Side-chain replacements in a minibinder against acyl carrier protein phosphodiesterase

The target was a bacterial acyl carrier protein phosphodiesterase.

Target sequence: MNYLAHIFLSGTDSQVKIGNFIGDFVKGNQLNSQPSRIRAGIVLHRKIDSFTDSHPVVIETIGMLRPVFGRYSGIVVDMYFDYFLAVSFSDYAGVRLNTFAFRFYVDLLFYYKYLPIKVKRFVFHFITTNRLKRYSTLEGLKSSLQIMSNHKIPAIDPDKTIDFLILNHDELEEKFHQFFPDLIQFVKSEFI

Starting binder sequence: MSRIERAIESLEEIREGLEEFREERREERELAPPTEEEARQDALTEGMLRAVEALLRILKRLAQ

Folding the sequences together gives this model.
């Protein structure tokens, strides 16, 4: 899963949201320097990714993408699933995506001192472009894919990725709605 | 006092980050006029800087 799902699954604790957001940027010994609730969010991030990567529906969806996207199929599924979460966000969260995003941007500023240096370098761009809201449109998703292609994974073709999503939209959406309730239930069981 | 001092330190870091972000955007855009989206982003950045600077003035007064 990508940023939106991780932040949503963190529940209402702002520090857990921050931890989940920064989870990929914090390595071994850096974990101990974080406040306990931020550490809990980092641990949750890793559990969400582990559960997702082993889930039968996700494995099946990756298999569907493999002929087109090869070794990047998992990353593309994560982008597609954040898109489907964003377009159906009020159904899952009971609040509007823009309200949820704004609250999280406030959390990012409030906990700014705990952000890794790599995160501090992009956080203002993340906020000012309303990155969480951008997942809710094909144009916004394409923009996020373009950033990824330009800076991290040149092999990902944004146009091809959007075309595949449009062609297979209903099937991919169905896979998301089969998978995501299981992930929600898993996360709930980890907090009780 | 340590709560006020921590708030000042945090706001100083945010201000510095915002100033660096603003400078990077100016350099990337060169002399071209901003697009509508870029103008909106600039306005948000300036608004955040003004708010942070106002809070810093208040908190520094309260600290000494």
């Amino acid at each position: 899963m990508n940023y939106l799902a991780h932040i949503f699954l963190s529940g209402t604790d702002s520090q857990v949201k921050i931890g989940n957001f920064i989870g990929d940027f914090v390595k071994g010994n850096q974990l101990n320097s974080q406040p306990s609730r931020i550490r809990a969010g980092i641990v949750l991030h890793r559990k969400i990714d582990s559960f997702t990567d082993s889930h039968p529906v996700v494995i099946e969806t990756i298999g569907m993408l493999r002929p087109v996207f090869g070794r990047y199929s998992g990353i593309v599924v994560d982008m597609y699933f954040d898109y489907f979460l964003a377009v159906s966000f009020s159904d899952y969260a009971g609040v509007r995506l823009n309200t949820f995003a704004f609250r999280f941007y406030v959390d990012l500023l409030f906990y700014y001192k705990y952000l890794p240096i790599k995160v501090k370098r992009f956080v203002f761009h993340f906020i000012t472009t309303n990155r969480l809201k951008r997942y809710s449109t094909l144009e916004g998703l394409k923009s996020s894919l373009q950033i990824m292609s330009n800076h991290k994974i040149p092999a990902i073709d944004p146009d091809k990725t959007i075309d595949f999503l449009i062609l297979n939209h209903d099937e991919l959406e169905e896979k998301f709605h089969q998978f995501f309730p299981d992930l929600i239930q898993f996360v709930k069981s980890e907090f009780i | 006092m340590s709560r006020i001092e921590r708030a000042i330190e945090s706001l100083e870091e945010i201000r510095e980050g915002l100033e660096e972000f603003r400078e990077e955007r100016r350099e990337e855009r060169e002399l071209a006029p901003p697009t509508e989206e870029e103008a909106r982003q600039d306005a948000l950045t300036e608004g955040m800087l003004r708010a942070v600077e106002a809070l810093l003035r208040i908190l520094k007064r309260l600290a000494q």

Every structure and outcome described here was predicted by computation, and none was measured.

The first step made two replacements in the binder's second helix, Glu37→Gln and Gln41→Phe. Glu37 had formed a salt bridge with target Arg134, and Gln41 had rested against target Thr128 and Thr129. The result was a predicted loss of affinity, so the starting design remained the incumbent, the best design so far and the basis for the next step. The variant could not be placed reliably on the target. Removing a charge or setting a bulky ring against small polar residues may have been responsible.

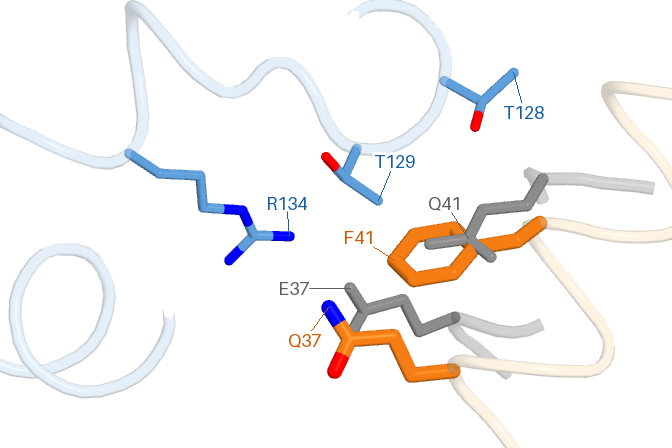
Binder Gln41→Phe and Glu37→Gln, with old side chains in gray, new ones in orange, and target Thr128, Thr129 and Arg134 in blue. The close-ups each come from a single predicted structure, whose polar contacts are dashed; only those that persist from model to model count as bonds in the text.

Step two combined Glu37→Leu with Leu44→Phe, changing the partner of target Arg134 and a second-helix leucine that lay against target Thr128. Predicted affinity was lower, and the pair was dropped. No dependable binding arrangement emerged. Leucine cannot form a salt bridge and phenylalanine needs extra room, so either replacement could have contributed.

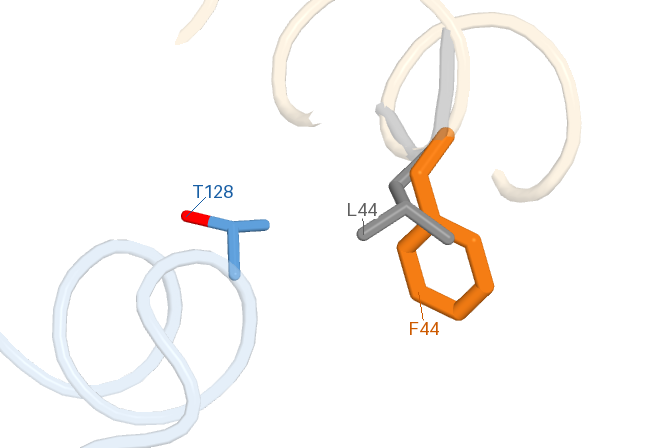
Binder Leu44→Phe beside target Thr128, with the variant overlaid on the earlier design's pose.

Step three tried Glu13→Asn in the binder's first helix, where the glutamate lay against target Tyr112 and formed a salt bridge with target Lys120. This was expected to reduce affinity and was not kept. The binder's placement became uncertain. Asparagine is shorter than glutamate yet still polar, and perhaps offered too little surface to the tyrosine ring.

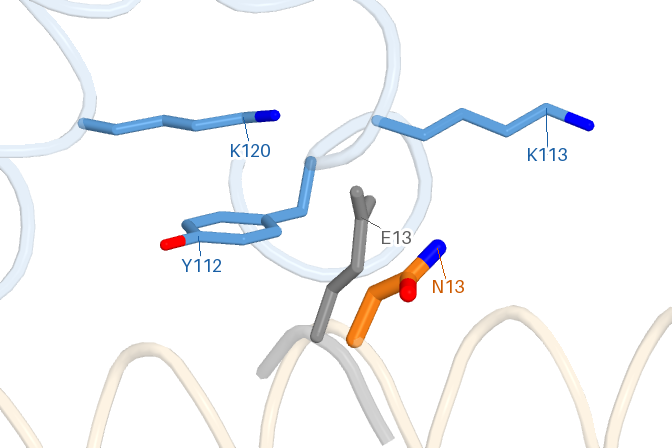
Binder Glu13→Asn with target Tyr112, Lys113 and Lys120.

In step four, Leu18→Phe changed a first-helix residue that touched target Phe124. A predicted loss followed, leaving the incumbent in place. The modelled complex was too uncertain to show new contacts. Aromatic rings often pair well, but this site may have suited leucine's smaller, more adaptable shape.

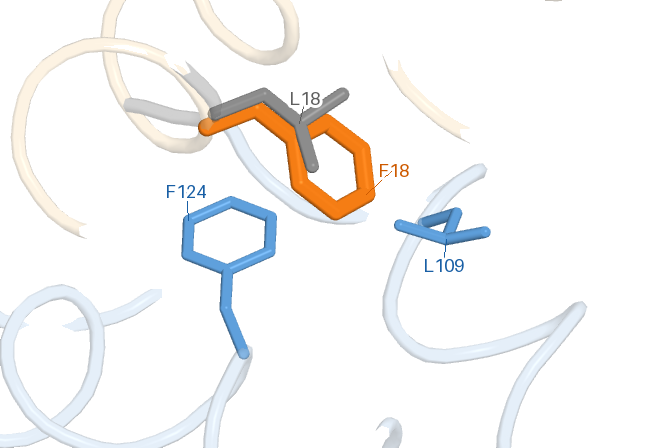
Binder Leu18→Phe near target Leu109 and Phe124.

Step five moved a turn along the same helix with Phe21→His. The phenylalanine had sat against target Phe124 and His125. Predicted affinity was much higher, and the variant became the incumbent. His21 touched the same target residues, so the contacts alone did not explain the gain. Histidine keeps a flat ring but is smaller and can form hydrogen bonds, which plausibly suited a partly polar patch.

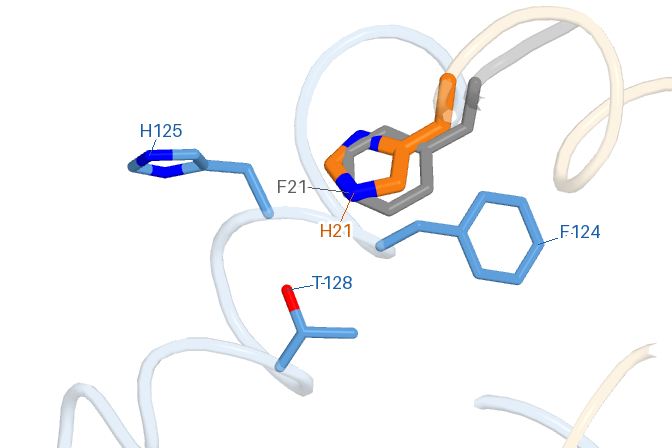
Binder Phe21→His with target Phe124, His125 and Thr128.

With His21 carried forward, step six introduced Arg25→Met and Gln41→Phe. Arg25, in the first helix, had only grazed target His125, while Gln41 met target Thr128 and Thr129. The pair brought a large predicted loss and was discarded. It yielded no trustworthy complex. Phe41 had now appeared in two unfavorable variants, hinting at a poor match with the threonines, although it was never tested alone.

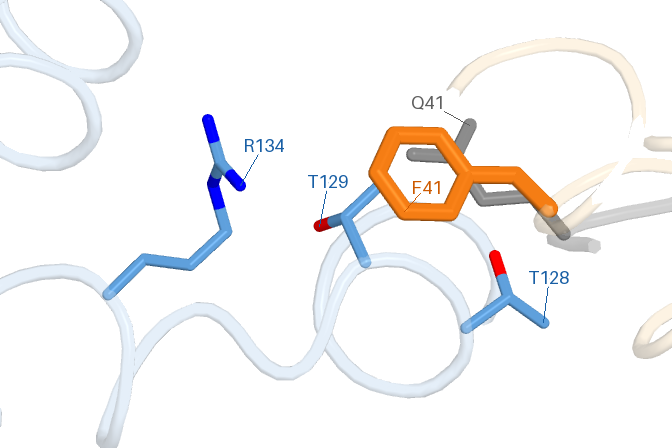
Binder Gln41→Phe with target Thr128, Thr129 and Arg134.

Step seven made Thr45→Asn and Met48→Arg in the second helix. Thr45 had brushed target Thr128, and Met48 had leaned on target Leu109 and Phe124. Predicted affinity fell far below the incumbent's. The new contacts could not be established, but placing charged arginine against hydrophobic residues was a likely cost, since a charge gives up favorable interactions with water when buried. Asn45 may also have played a part.

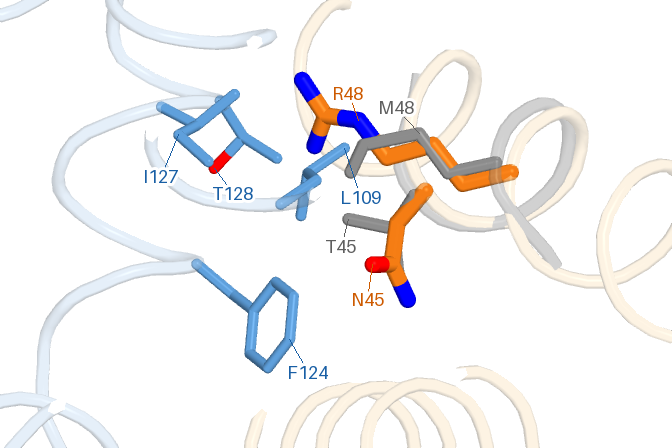
Binder Met48→Arg and Thr45→Asn, overlaid on the earlier pose, with target Leu109, Phe124, Ile127 and Thr128.

Step eight, Glu13→Leu, returned to the residue that contacted target Tyr112 and Lys120. Predicted affinity was essentially unchanged, and the incumbent kept Glu13. Leu13 still lay against the tyrosine but lacked the salt bridge. Set beside the asparagine result, this suggested that packing mattered more than charge here, or that a more hydrophobic contact made up for the missing ion pair.

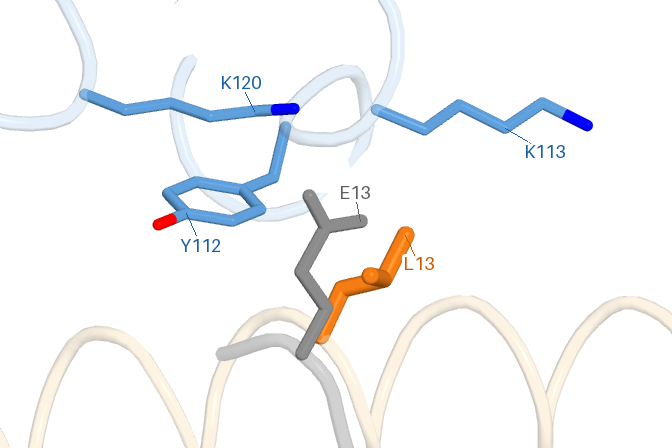
Binder Glu13→Leu with target Tyr112, Lys113 and Lys120.

Step nine paired Leu18→Phe, at the contact with target Phe124, with Gln41→His, at the contact with target Thr128 and Thr129. Together they were expected to reduce affinity greatly, and neither was kept. Phe18 reached target Leu109, Phe124 and Thr128, His41 retained the threonine contacts, and binder His21 gained a hydrogen bond to target Thr128. However, binder Ile14 lost target Phe124, and binder Met48 lost target Leu109 and Phe124. The larger ring may have made its contacts by displacing its neighbors.

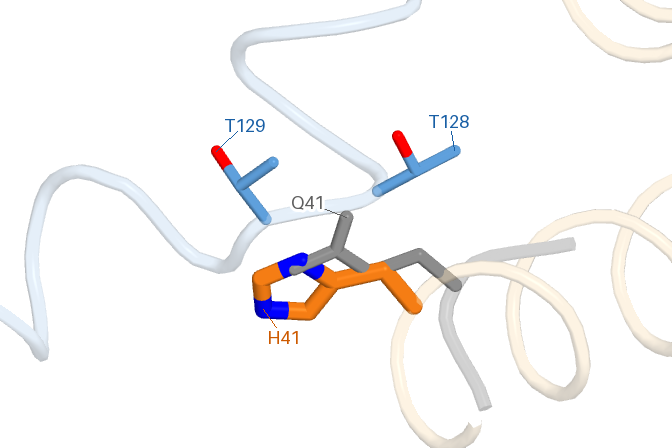
Binder Gln41→His beside target Thr128 and Thr129.

In step ten, Leu18→Arg and Leu44→Phe replaced leucines that had touched target Phe124 and Thr128, respectively. The predicted loss was large, and the incumbent stood. No clear binding mode was found. A charge in the hydrophobic patch, crowding at binder position 44, or both could account for this.

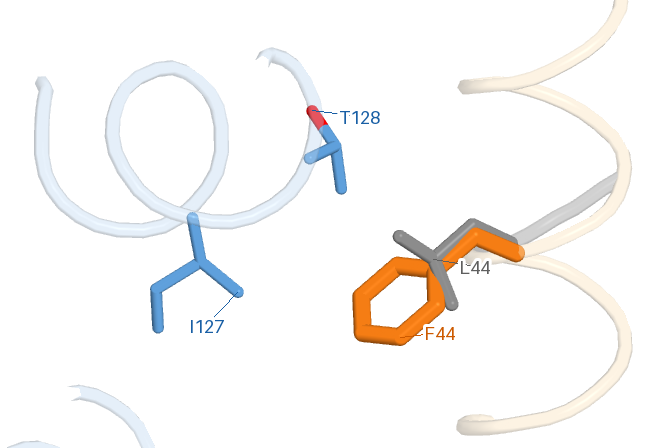
Binder Leu44→Phe, overlaid on the earlier pose, with target Ile127 and Thr128.

Step eleven, Arg25→Ala, shortened a side chain that made only glancing contact with target His125. Predicted affinity stayed about level, so the incumbent was retained. Ala25 had no persistent contact with the target, while binder His21 gained a hydrogen bond to target Thr128. The arginine apparently contributed little, and the added hydrogen bond brought no evident net benefit.

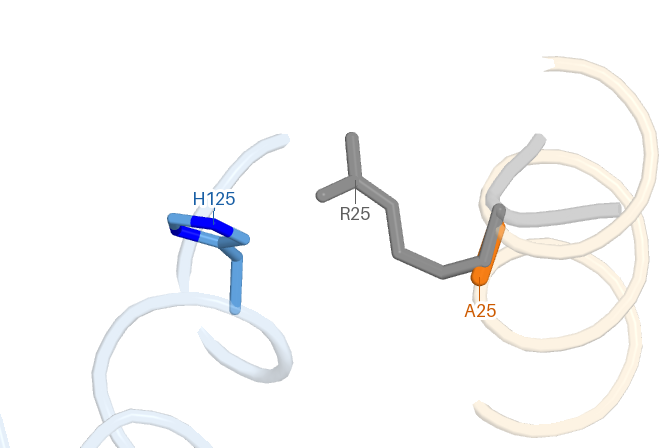
Binder Arg25→Ala near target His125.

Step twelve combined Glu13→Ile and Gln41→Lys. The glutamate had engaged target Tyr112 and Lys120, and the glutamine target Thr128 and Thr129. Predicted affinity was much lower, and the variant was set aside. Its position on the target was unresolved. Isoleucine branches close to the backbone and may not have packed as leucine did, while lysine brought a positive charge to a region near target Arg134.

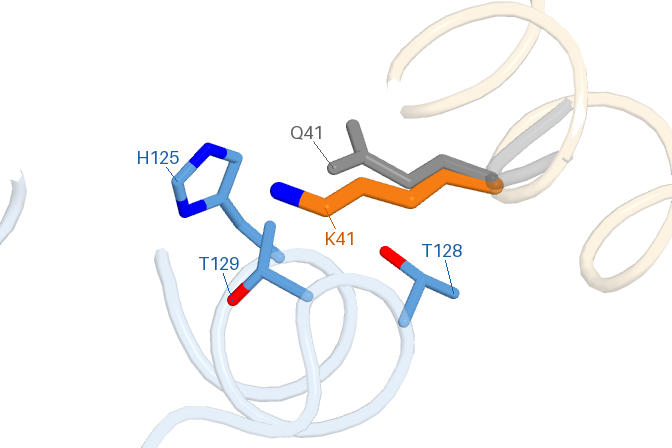
Binder Gln41→Lys, overlaid on the earlier pose, with target His125, Thr128 and Thr129.

Step thirteen made Ile14→Tyr and Leu44→Ser. Ile14, in the first helix, had nestled among target Leu109, Tyr112 and Phe124, and Leu44 had met target Thr128. A large predicted loss left the incumbent unchanged. Without a reliable complex, the cause could only be inferred: tyrosine may have overfilled the hydrophobic site, and serine may have been too small to replace leucine's packing.

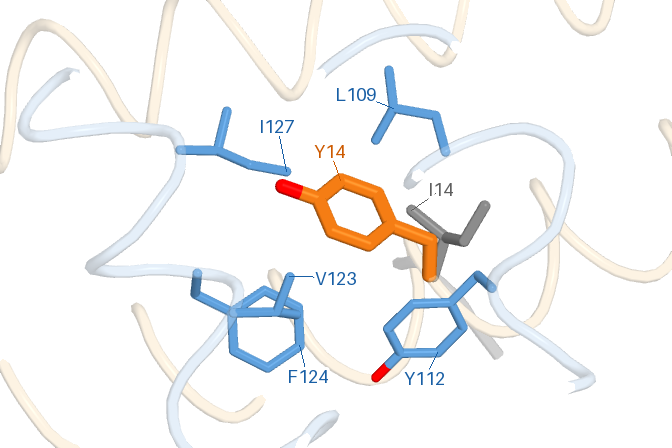
Binder Ile14→Tyr among target Leu109, Tyr112, Val123, Phe124 and Ile127.

Step fourteen tried Glu13→Thr, at the contact with target Tyr112 and Lys120, alongside Leu44→Ile, at the contact with target Thr128. These replacements were expected to reduce affinity sharply and were not adopted. The binder had no well-defined placement. Both new residues branch at the beta carbon, which tends to be less favorable in a helix and could have altered their reach toward the target.

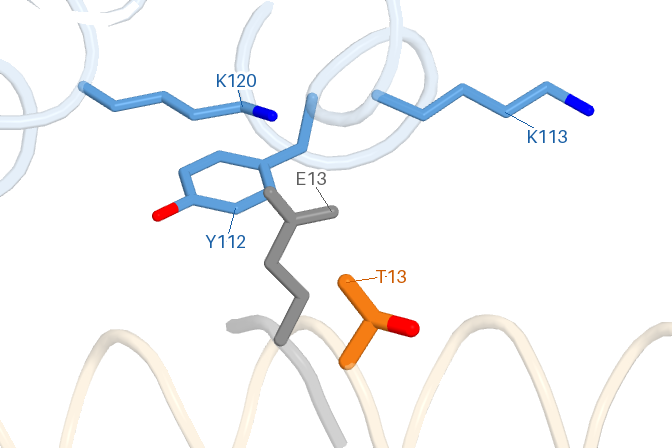
Binder Glu13→Thr with target Tyr112, Lys113 and Lys120.

In step fifteen, Ile14→Lys and Thr45→Ser changed the residue lodged among target Leu109, Tyr112 and Phe124 and one that lightly touched target Thr128. Predicted affinity was far lower than the incumbent's. The model gave no credible arrangement of the two proteins. A charged amine in a hydrophobic site seemed the likelier cause, though the serine's effect was not separated from it.

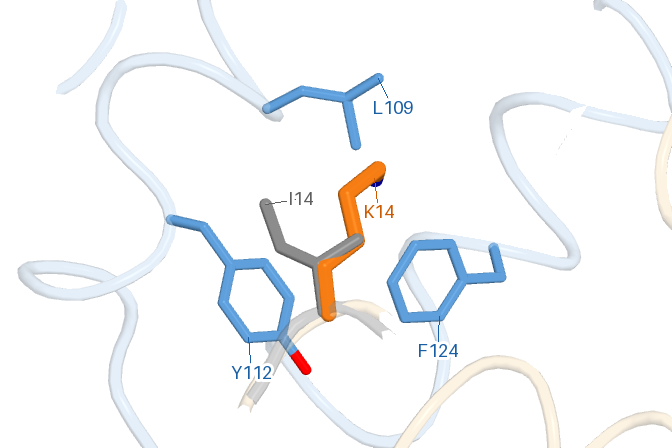
Binder Ile14→Lys, overlaid on the earlier pose, with target Leu109, Tyr112 and Phe124.

Step sixteen made three first-helix replacements, Arg6→Glu, Ile14→Leu and Glu30→Ala. Of the old residues, only Ile14 had consistently touched the target, at Leu109, Tyr112 and Phe124. The result was a predicted gain, and all three entered the incumbent. Leu14 kept the same partners, while Glu6 and Ala30 made no lasting contact. Binder Glu13 now also lay against target Lys113, and binder Met48 lost target Phe124. Leucine may have fitted better, or the replacements may have steadied the helix, but none could be credited individually.

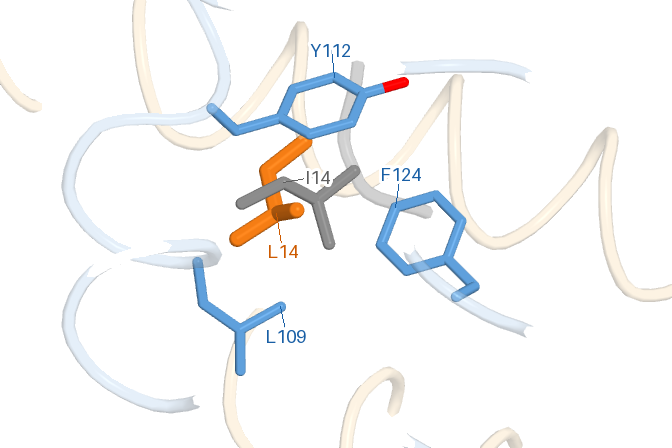
Binder Ile14→Leu among target Leu109, Tyr112 and Phe124.

Step seventeen introduced Arg25→Lys in the first helix and Glu38→Asn in the second. Neither old residue held a stable target contact in the incumbent. The pair was expected to enhance affinity and was carried forward. Lys25 just grazed target His125, and Asn38 had no regular partner on the target. Such marginal contact did not explain the gain.

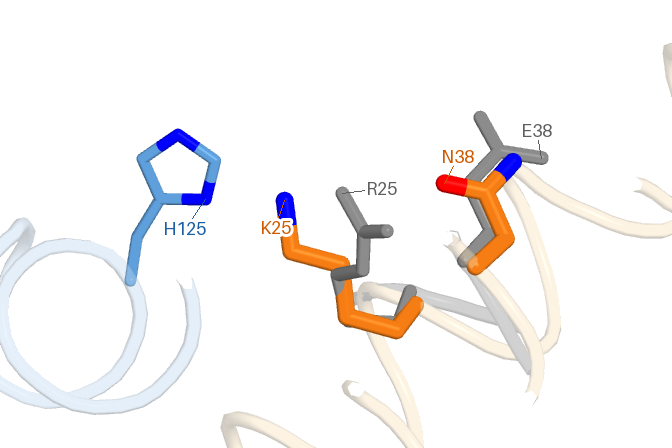
Binder Arg25→Lys and Glu38→Asn, shown with target His125.

Step eighteen applied Leu18→Phe to this updated incumbent, in which the leucine still rested on target Phe124. The predicted loss was large, and Leu18 stayed. Phe18 touched target Leu109 as well as Phe124, but binder Met48 lost target Leu109 and binder Glu13 lost target Lys113. As in step nine, the ring seemed to compete with its neighbors, and here no second replacement could share the responsibility.

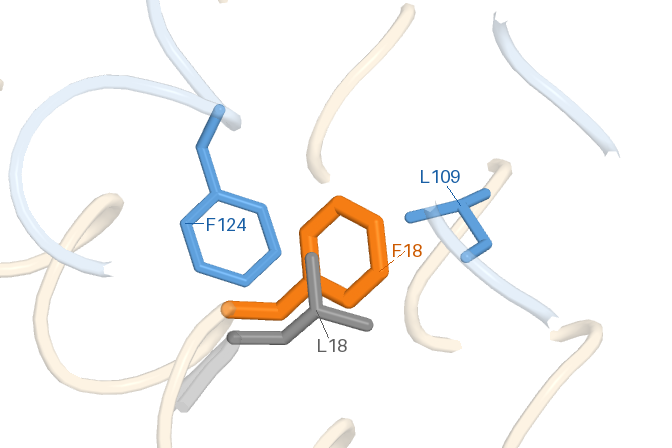
Binder Leu18→Phe with target Leu109 and Phe124.

The best design overall was the one from step seventeen, carrying Arg6→Glu, Ile14→Leu, Phe21→His, Arg25→Lys, Glu30→Ala and Glu38→Asn. Its predicted affinity was much higher than the starting design's, and its interface was modelled with confidence.

Final binder sequence: MSRIEEAIESLEELREGLEEHREEKREERALAPPTEENARQDALTEGMLRAVEALLRILKRLAQ

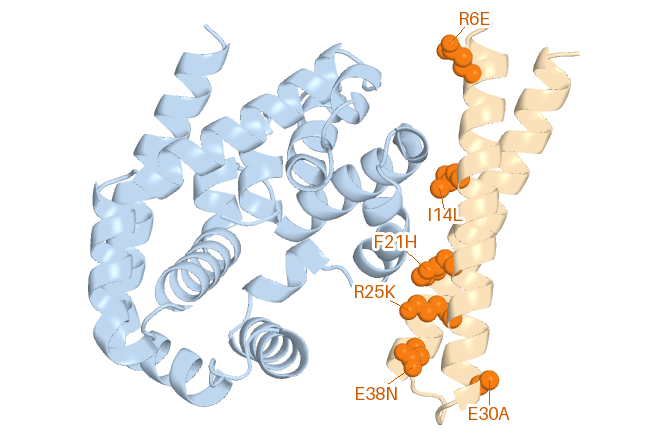
The whole final complex, with the target in pale blue, the binder in pale orange, and side chains that differ from the start as orange spheres.

Against this target, the predictions favored medium-sized nonpolar side chains on the helical patch formed by target Leu109, Tyr112 and Phe124, supplied here by binder Leu14, Leu18 and Met48. Beside target Phe124 and His125, they favored histidine over phenylalanine at binder position 21, the only gain traced to a single replacement. Binder position 13 appeared to need a side chain able to lie against target Tyr112, with glutamate and leucine serving about equally and asparagine less well. Binder Gln41 on target Thr128 and Thr129, and binder Leu44 on target Thr128, were best retained, although they were only ever changed alongside another residue. Binder position 25 was more permissive, tolerating alanine and ending as lysine.

The predictions argued most clearly against phenylalanine at binder position 18, even when it reached more of the target. With the weaker evidence of paired replacements, they also disfavored positive charges at binder positions 14, 18, 41 and 48, aromatic rings at 14, 41 and 44, beta-branched residues at 13 and 44, and serine at 44. Overall, they favored side chains that covered the hydrophobic patch without crowding one another, with polar residues along its edge.